The target is an acetyltransferase from Shewanella: MQAKVYIIGSSGHAKVVIDAIEAEANYQIAGLLDDFKMVGETTLGYPVIGDLTCISSLAILTEPEPVNLFIAVGDNFNRRAIAEKINAMGQKVNYIRVLHPKASISKYTNIGYGSIVMANATLAPEVQIGSHTIINHNASVDHDSILAAFCSIAPGAVLSGNVHLGELTAIGTGSNIIEKTTVGHNSVIGAGATVTHSIDDNQLAIGCPAKAIKIRAMGEKYLK

The starting minibinder is: MDPEEAYANLSEDMQEQVRSTAAIFRRLQERRGEPIDDEAADRYFRAVFGPDVPPEVSRWALRR

In silico complex, binder last:
């Protein structure tokens, strides 16, 4: 039970990730990796021990086992960019799953590697959660829904049954998605929005009922 | 690279995810009465794994 994990990122989202990893108690956090922070800067007492290039050195130390990693970066596009950078390094890595013990997760749900499910989130039967996806506190994903990789479901958001989300899509705080709808790739559903019809790729949609109001560029910021 | 070799280079946990995702995809196609084809599989596995699993690995896993 004392396998080590290295956390990429040292921001506010990293605090929530650290808290969930400690609560699950499957891994010991060995340190933080961050390309933009000084070695020795801490988050909840855990130090930055280097940048991402350290993964190559860590891989040597862990052989024959992969390096266990978790990408604690809230922005979906940036989280994917980091995963791509790590994968290009050619080291054997394991992106852990972090499942808070207070989450309610059906045994019939499949959760991709590198994903996190926070306290009081609910995942219903036959849900598929893609890799590197964030299911935040009190979020609910109902039966048969399929979320692609690098999605984020903000606190208190509710997805009904048979909802499909494309890669990189962010569902805003307290928003609601009605059953049998699709939200495309790289779309953002604004806080408190109610989605009653499918939303295309690359859209910012807000309101009740939610309406697409802007086409989003890839990598466009959506968190303030 | 050989798909079997690429699959073997994934961690055991990621290998398990590839296998379970293949099983889920087959079950979904069976329910819908749709054939297993490479294009549909590629879209499904890309949605689940993003850049982490190449398409040839996914196709190989479906044929096991």
């Amino acid at each position: 039970m004392q396998a080590k994990v290295y956390i990429i990122g040292s921001s506010g989202h990293a605090k929530v990730v650290i808290d969930a990893i400690e609560a699950e108690a499957n891994y010991q956090i060995a340190g933080l990796l961050d390309d933009f922070k000084m070695v020795g800067e801490t988050t909840l007492g855990y130090p930055v021990i280097g940048d991402l290039t350290c993964i190559s050195s860590l891989a040597i130390l862990t052989e024959p086992e992969p390096v266990n990693l978790f990408i604690a970066v809230g922005d979906n596009f940036n989280r994917r960019a980091i995963a791509e950078k790590i994968n290009a390094m050619g080291q054997k890595v394991n992106y852990i799953r972090v499942l808070h013990p207070k989450a309610s997760i059906s045994k019939y749900t499949n959760i991709g590697y590198g994903s996190i499910v926070m306290a009081n989130a609910t995942l219903a039967p036959e849900v598929q959660i893609g890799s590197h996806t964030i299911i935040n506190h009190n979020a609910s994903v109902d039966h048969d829904s399929i979320l692609a990789a690098f999605c984020s479901i903000a606190p208190g958001a509710v997805l009904s049954g048979n909802v499909h989300l494309g890669e990189l899509t962010a569902i805003g705080t307290g928003s609601n998605i009605i059953e049998k709808t699709t939200v495309g790739h790289n779309s953002v559903i604004g806080a408190g929005a109610t989605v009653t019809h499918s939303i295309d790729d690359n859209q910012l949609a807000i309101g009740c009922p939610a309406k697409a109001i802007k086409i989003r560029a890839m990598g466009e910021k959506y968190l303030k | 690279m050989d798909p079997e070799e690429a699959y073997a280079n994934l961690s055991e946990d990621m290998q398990e995810q590839v296998r379970s995702t293949a099983a889920i995809f087959r079950r979904l196609q069976e329910r819908r009465g749709e054939p297993i084809d490479d294009e549909a599989a590629d879209r499904y596995f890309r949605a689940v794994f993003g850049p982490d699993v190449p398409p040839e690995v996914s196709r190989w896993a479906l044929r096991r």

All structures and binding effects here are computed predictions, and experiments might show otherwise.

## Design 1: position 14

What does Met14Asn, in the binder's second helix, do to the starting design?

Predicted affinity falls, so the starting design remains the incumbent. A flexible nonpolar side chain becomes short and polar, but neither version docks reliably, leaving no contacts to explain the loss.

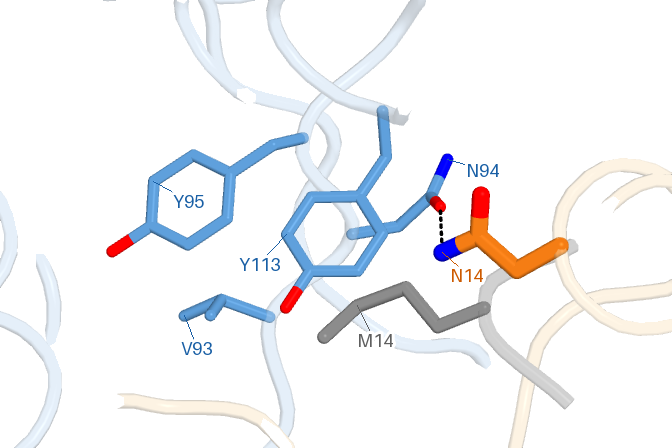
Met14Asn, with the old side chain in gray, the new in orange, and target Val93, Asn94, Tyr95 and Tyr113 in blue. Dashes in these pictures mark polar contacts in a single prediction; the text counts only contacts that most of the models share.

## Design 2: position 17

How does Gln17Asp, one turn along the same helix, fare?

It is expected to reduce affinity, and Gln17 stays. Aspartate is shorter and negatively charged, but with both binding modes uncertain, the cause is unclear.

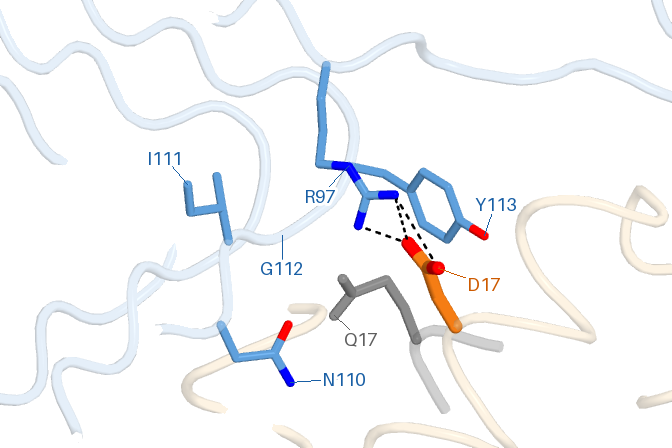
Gln17Asp near target Arg97, Asn110 and Tyr113.

## Design 3: position 21

What follows from Thr21Tyr, also in helix 2?

The result is a predicted loss, so Thr21 is kept. The mutation adds a large aromatic ring, though no dependable complex shows whether bulk is the problem.

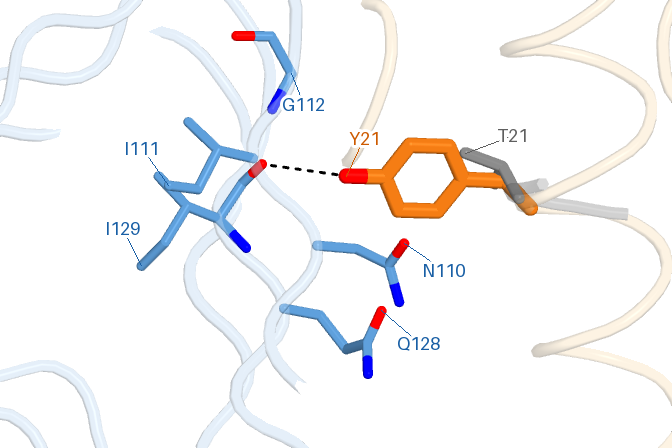
Thr21Tyr beside target Asn110, Gln128 and Ile129.

## Design 4: position 47

Does Ala47Tyr, in helix 3, change anything?

Predicted affinity is essentially unchanged, and the incumbent stands. With or without the ring, the binder finds no convincing placement.

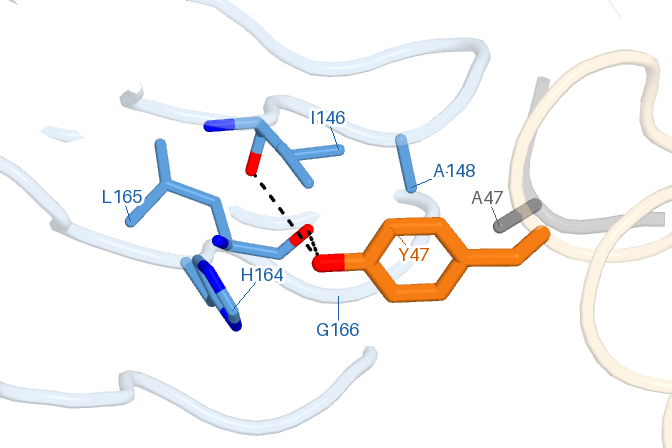
Ala47Tyr with target Ile146, Ala148 and His164.

## Design 5: position 48

What is the effect of Val48Leu, in helix 3?

Predicted affinity rises, and this design becomes the incumbent. The binder now adopts a well-defined pose, with Leu48 resting against target Gly130 and hydrogen bonding through its backbone to target Ser131. Leucine reaches farther than valine and suits a helix better, which may help seat this segment.

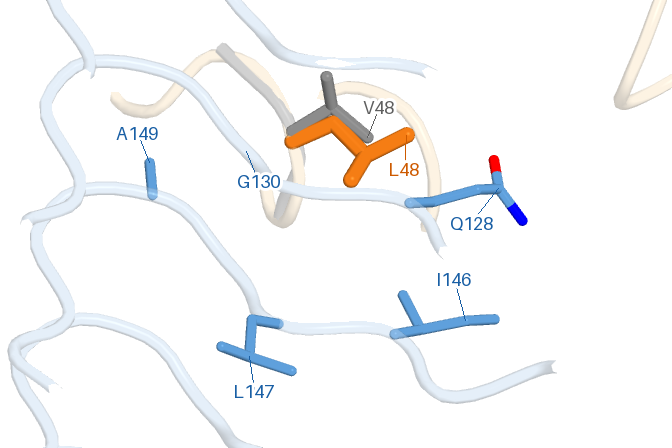
Val48Leu among target Gln128, Gly130, Ile146 and Ala149.

## Design 6: position 31

How does Arg31Val, in helix 2, compare with the incumbent?

It brings a large predicted loss and is dropped. Arg31 forms a salt bridge with target Glu126, which a short, uncharged valine cannot make. The docking becomes uncertain, suggesting that this charge pair helps anchor the binder.

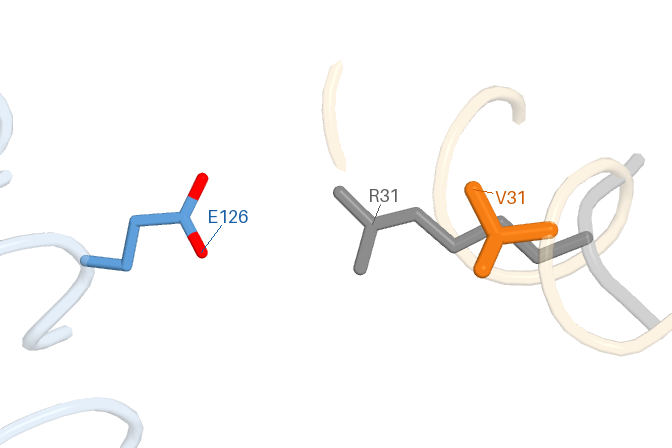
Arg31Val and target Glu126.

## Design 7: position 47

What happens with Ala47Val, in helix 3?

Predicted affinity falls sharply, so Ala47 stays. Its backbone hydrogen bonds to that of target Ala149, whereas the valine variant has no reliable placement. Branching close to the backbone may disturb this approach. Tyrosine made little difference earlier, but that design had no settled pose to lose.

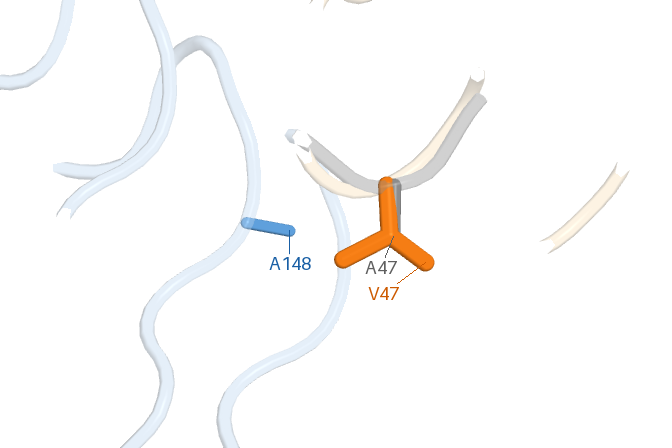
Ala47Val next to target Ala148.

## Design 8: position 24

How does the binder respond to Ile24Trp, in helix 2?

The mutation is expected to reduce affinity greatly and is set aside. Ile24 lies against target Asn110, and with tryptophan the binding mode is no longer clear. The double ring is plausibly too large for this spot.

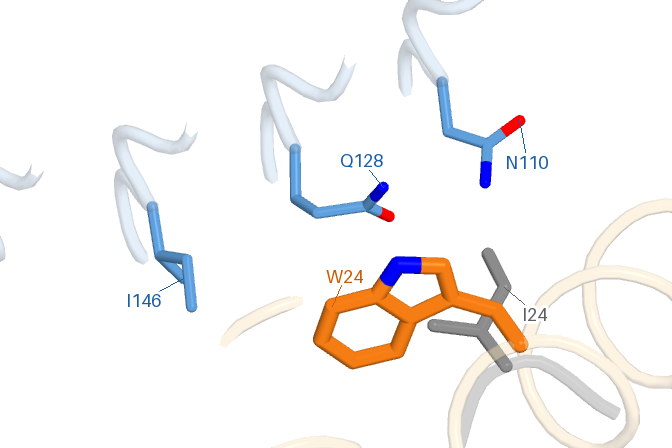
Ile24Trp near target Asn110, Gln128 and Ile146.

## Design 9: position 46

What does Arg46Pro do in helix 3?

Predicted affinity holds about level, and the incumbent stays. Arg46 pairs with target Glu167 but also sits near the like charge of target Arg80, while proline makes no lasting contact. Elsewhere, binder Phe49 and Val53 gain contacts with target Tyr113, and binder Asp52 with target Tyr95. These gains and the relieved repulsion may offset the lost salt bridge.

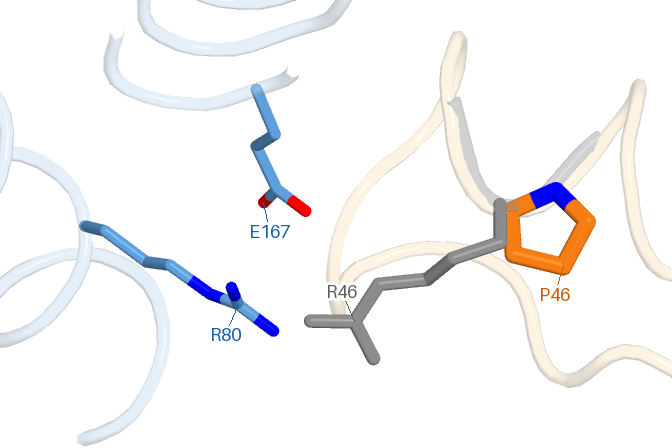
Arg46Pro with target Arg80 and Glu167.

## Design 10: position 48

Where does Leu48Glu, in helix 3, leave the design?

It suffers a large predicted loss, and Leu48 is retained. The pose that sets leucine against target Gly130 and Ser131 is no longer dependable. Burying a charge here is probably costly, and the earlier valine suggests that nonpolar shape matters too.

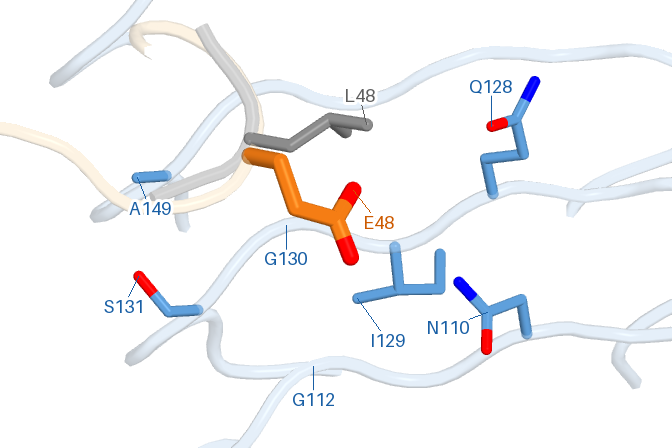
Leu48Glu, laid onto the incumbent's pose, with target Gln128, Gly130 and Ser131.

## Design 11: position 24

What comes of Ile24Asn, in helix 2?

Predicted affinity falls, so isoleucine remains. Its contact with target Asn110 gives way to an uncertain docking. Since polar asparagine and bulky tryptophan both lose, the position seems to favor a medium-sized nonpolar side chain.

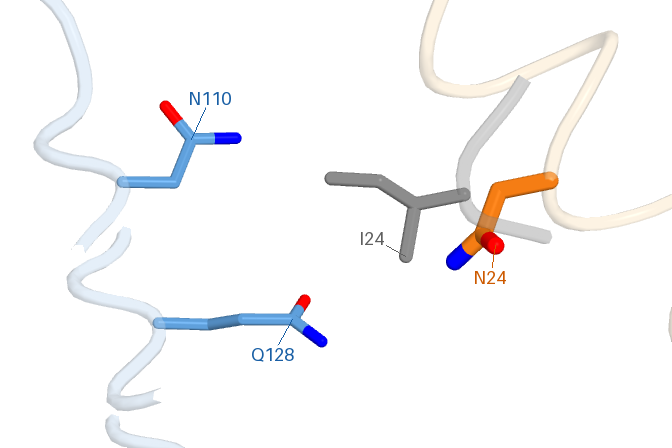
Ile24Asn beside target Asn110 and Gln128.

## Design 12: position 20

How does Ser20Tyr, in helix 2, turn out?

The predicted loss is large, and Ser20 stays. Serine only grazes target Asn110, yet with tyrosine the binder cannot be placed with confidence. A light contact may still leave little room for a ring.

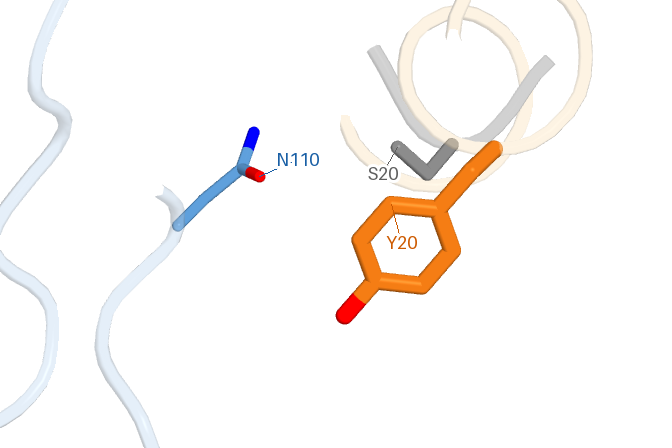
Ser20Tyr and target Asn110.

## Design 13: position 49

What does Phe49Leu, in helix 3, bring?

It is expected to enhance affinity greatly and is carried forward. Phe49 leans on target Tyr113 and makes a backbone hydrogen bond to target Ser131. Leu49 keeps that bond and trades the packing for a backbone hydrogen bond to Tyr113. Binder Ser20 also gains a hydrogen bond to target Asn110, and binder Asp52 meets target Tyr95. The smaller side chain may let the whole binder settle closer.

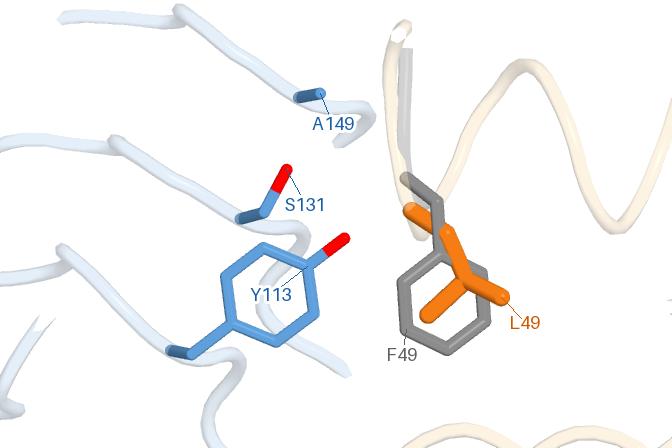
Phe49Leu among target Tyr113, Ser131 and Ala149.

## Design 14: position 17

How does Gln17Tyr, in helix 2, fare?

Predicted affinity rises, giving a new incumbent. Glutamine touches target Gly112 and Tyr113. Tyrosine also covers target Asn110 and Ile111 and hydrogen bonds to the backbone of target Ile129. Binder Asp13 and Thr21 gain hydrogen bonds to target Asn94 and Asn110, respectively. A broad ring with a polar tip appears to suit this loop, which the short aspartate tried earlier would be unlikely to span.

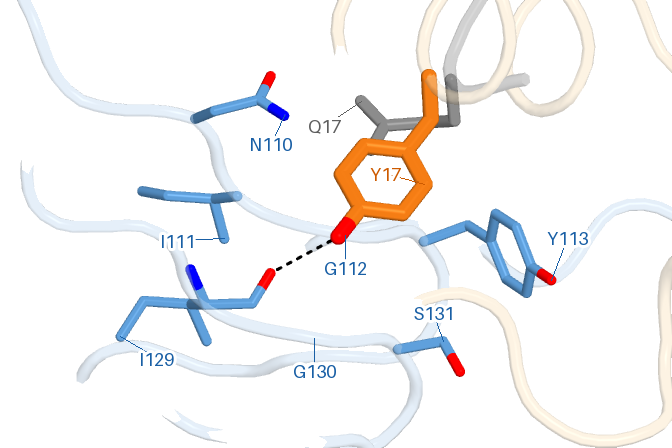
Gln17Tyr with target Asn110, Ile111, Gly112, Tyr113 and Ile129.

## Design 15: positions 58 and 61

What is the effect of Ser58Gly/Ala61Val, in helix 4?

The pair yields a predicted gain, and both mutations are kept. Neither position has a persistent target contact before or after. Hydrogen bonds from binder Asp13 to target Asn94 and from binder Asp52 to target Tyr113 disappear. The contacts do not explain the gain, and neither mutation can be credited alone.

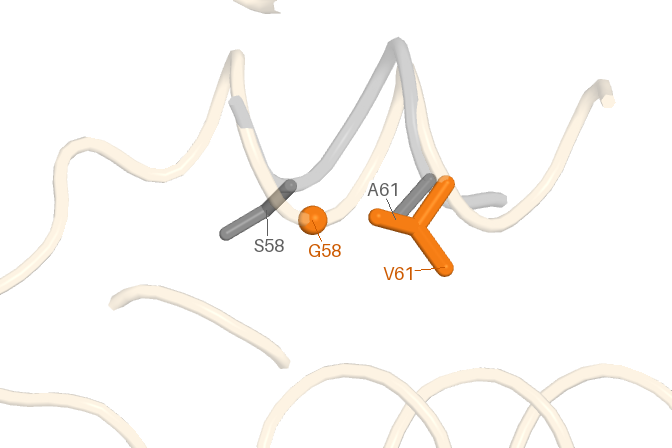
Ser58Gly/Ala61Val, with no target residue near enough to draw.

## Design 16: positions 14 and 51

What follows from Met14Arg/Pro51Ala, in helix 2 and the loop after helix 3?

Together they are expected to reduce affinity, and neither is kept. Arg14 still touches target Tyr95 and Tyr113, as methionine does. Ala51 retains proline's contact with target Glu84 but loses target Phe150. Binder Asp52 regains its hydrogen bond to target Tyr113 but leaves Tyr95, binder Val53 leaves Tyr113, and binder Leu48 loses a hydrogen bond to target Ser131. The loop region seems to loosen, though either mutation could be responsible.

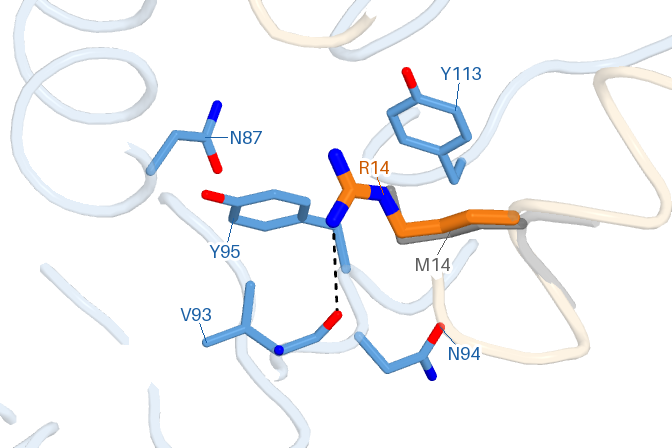
Met14Arg near target Asn94, Tyr95 and Tyr113.

## Design 17: position 49

How does Leu49Arg, in helix 3, compare?

Predicted affinity falls steeply, so Leu49 stays. Arginine preserves the backbone hydrogen bond to target Ser131 but loses the one to target Tyr113. Binder Arg27 gains a salt bridge with target Glu126, while binder Ser11 loses its contact with target Pro66, and binder Ser20 its hydrogen bond to target Asn110. Like phenylalanine, arginine may be too large for close seating, with its charge a possible further cost.

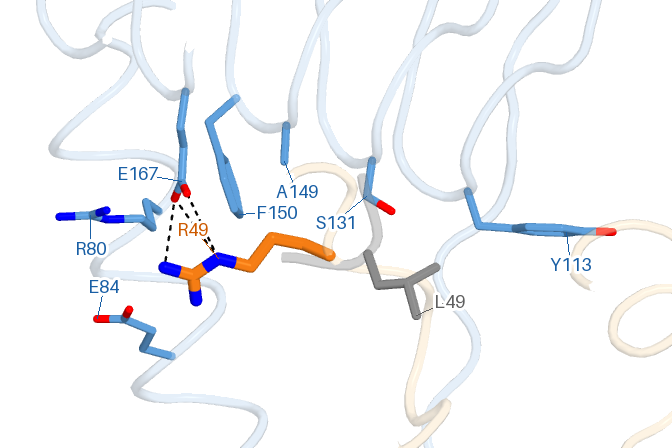
Leu49Arg among target Arg80, Glu84, Tyr113 and Ser131.

## What the predictions favor

The best overall is design 15, which carries Gln17Tyr/Val48Leu/Phe49Leu/Ser58Gly/Ala61Val and has far higher predicted affinity than the start.

Its sequence is: MDPEEAYANLSEDMQEYVRSTAAIFRRLQERRGEPIDDEAADRYFRALLGPDVPPEVGRWVLRR

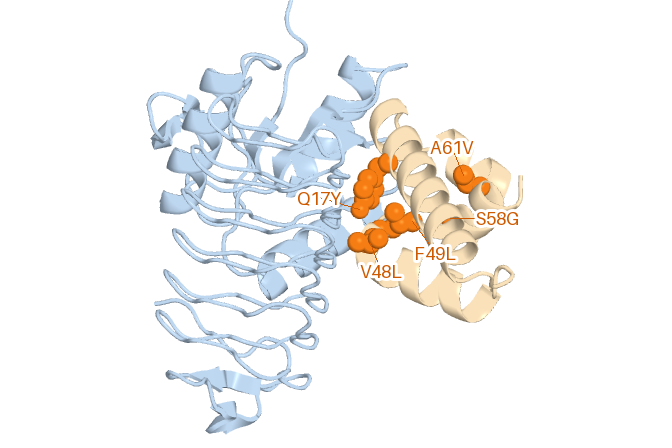
The final complex, with the target in pale blue, the binder in pale orange, and side chains that differ from the start as orange spheres.

The predictions favor a binder whose backbone at positions 47 to 49 hydrogen bonds to target Ala149, Ser131 and Tyr113. Of the residues tried, a small alanine at 47 and nonpolar leucines at 48 and 49 serve best.

Along helix 2, they favor an aromatic tyrosine at 17, small polar residues at 20 and 21, and a medium nonpolar one at 24, all meeting target Asn110, plus a positive charge at 31 for target Glu126. Binder Met14 and the loop from Pro51 to Val53 add packing around target Tyr95, Tyr113 and Phe150.

They disfavor bulky rings at binder positions 20 and 24, and probably 21, as well as asparagine at 14 or 24, aspartate at 17, valine at 31, 47 or 48, glutamate at 48, and phenylalanine or arginine at 49.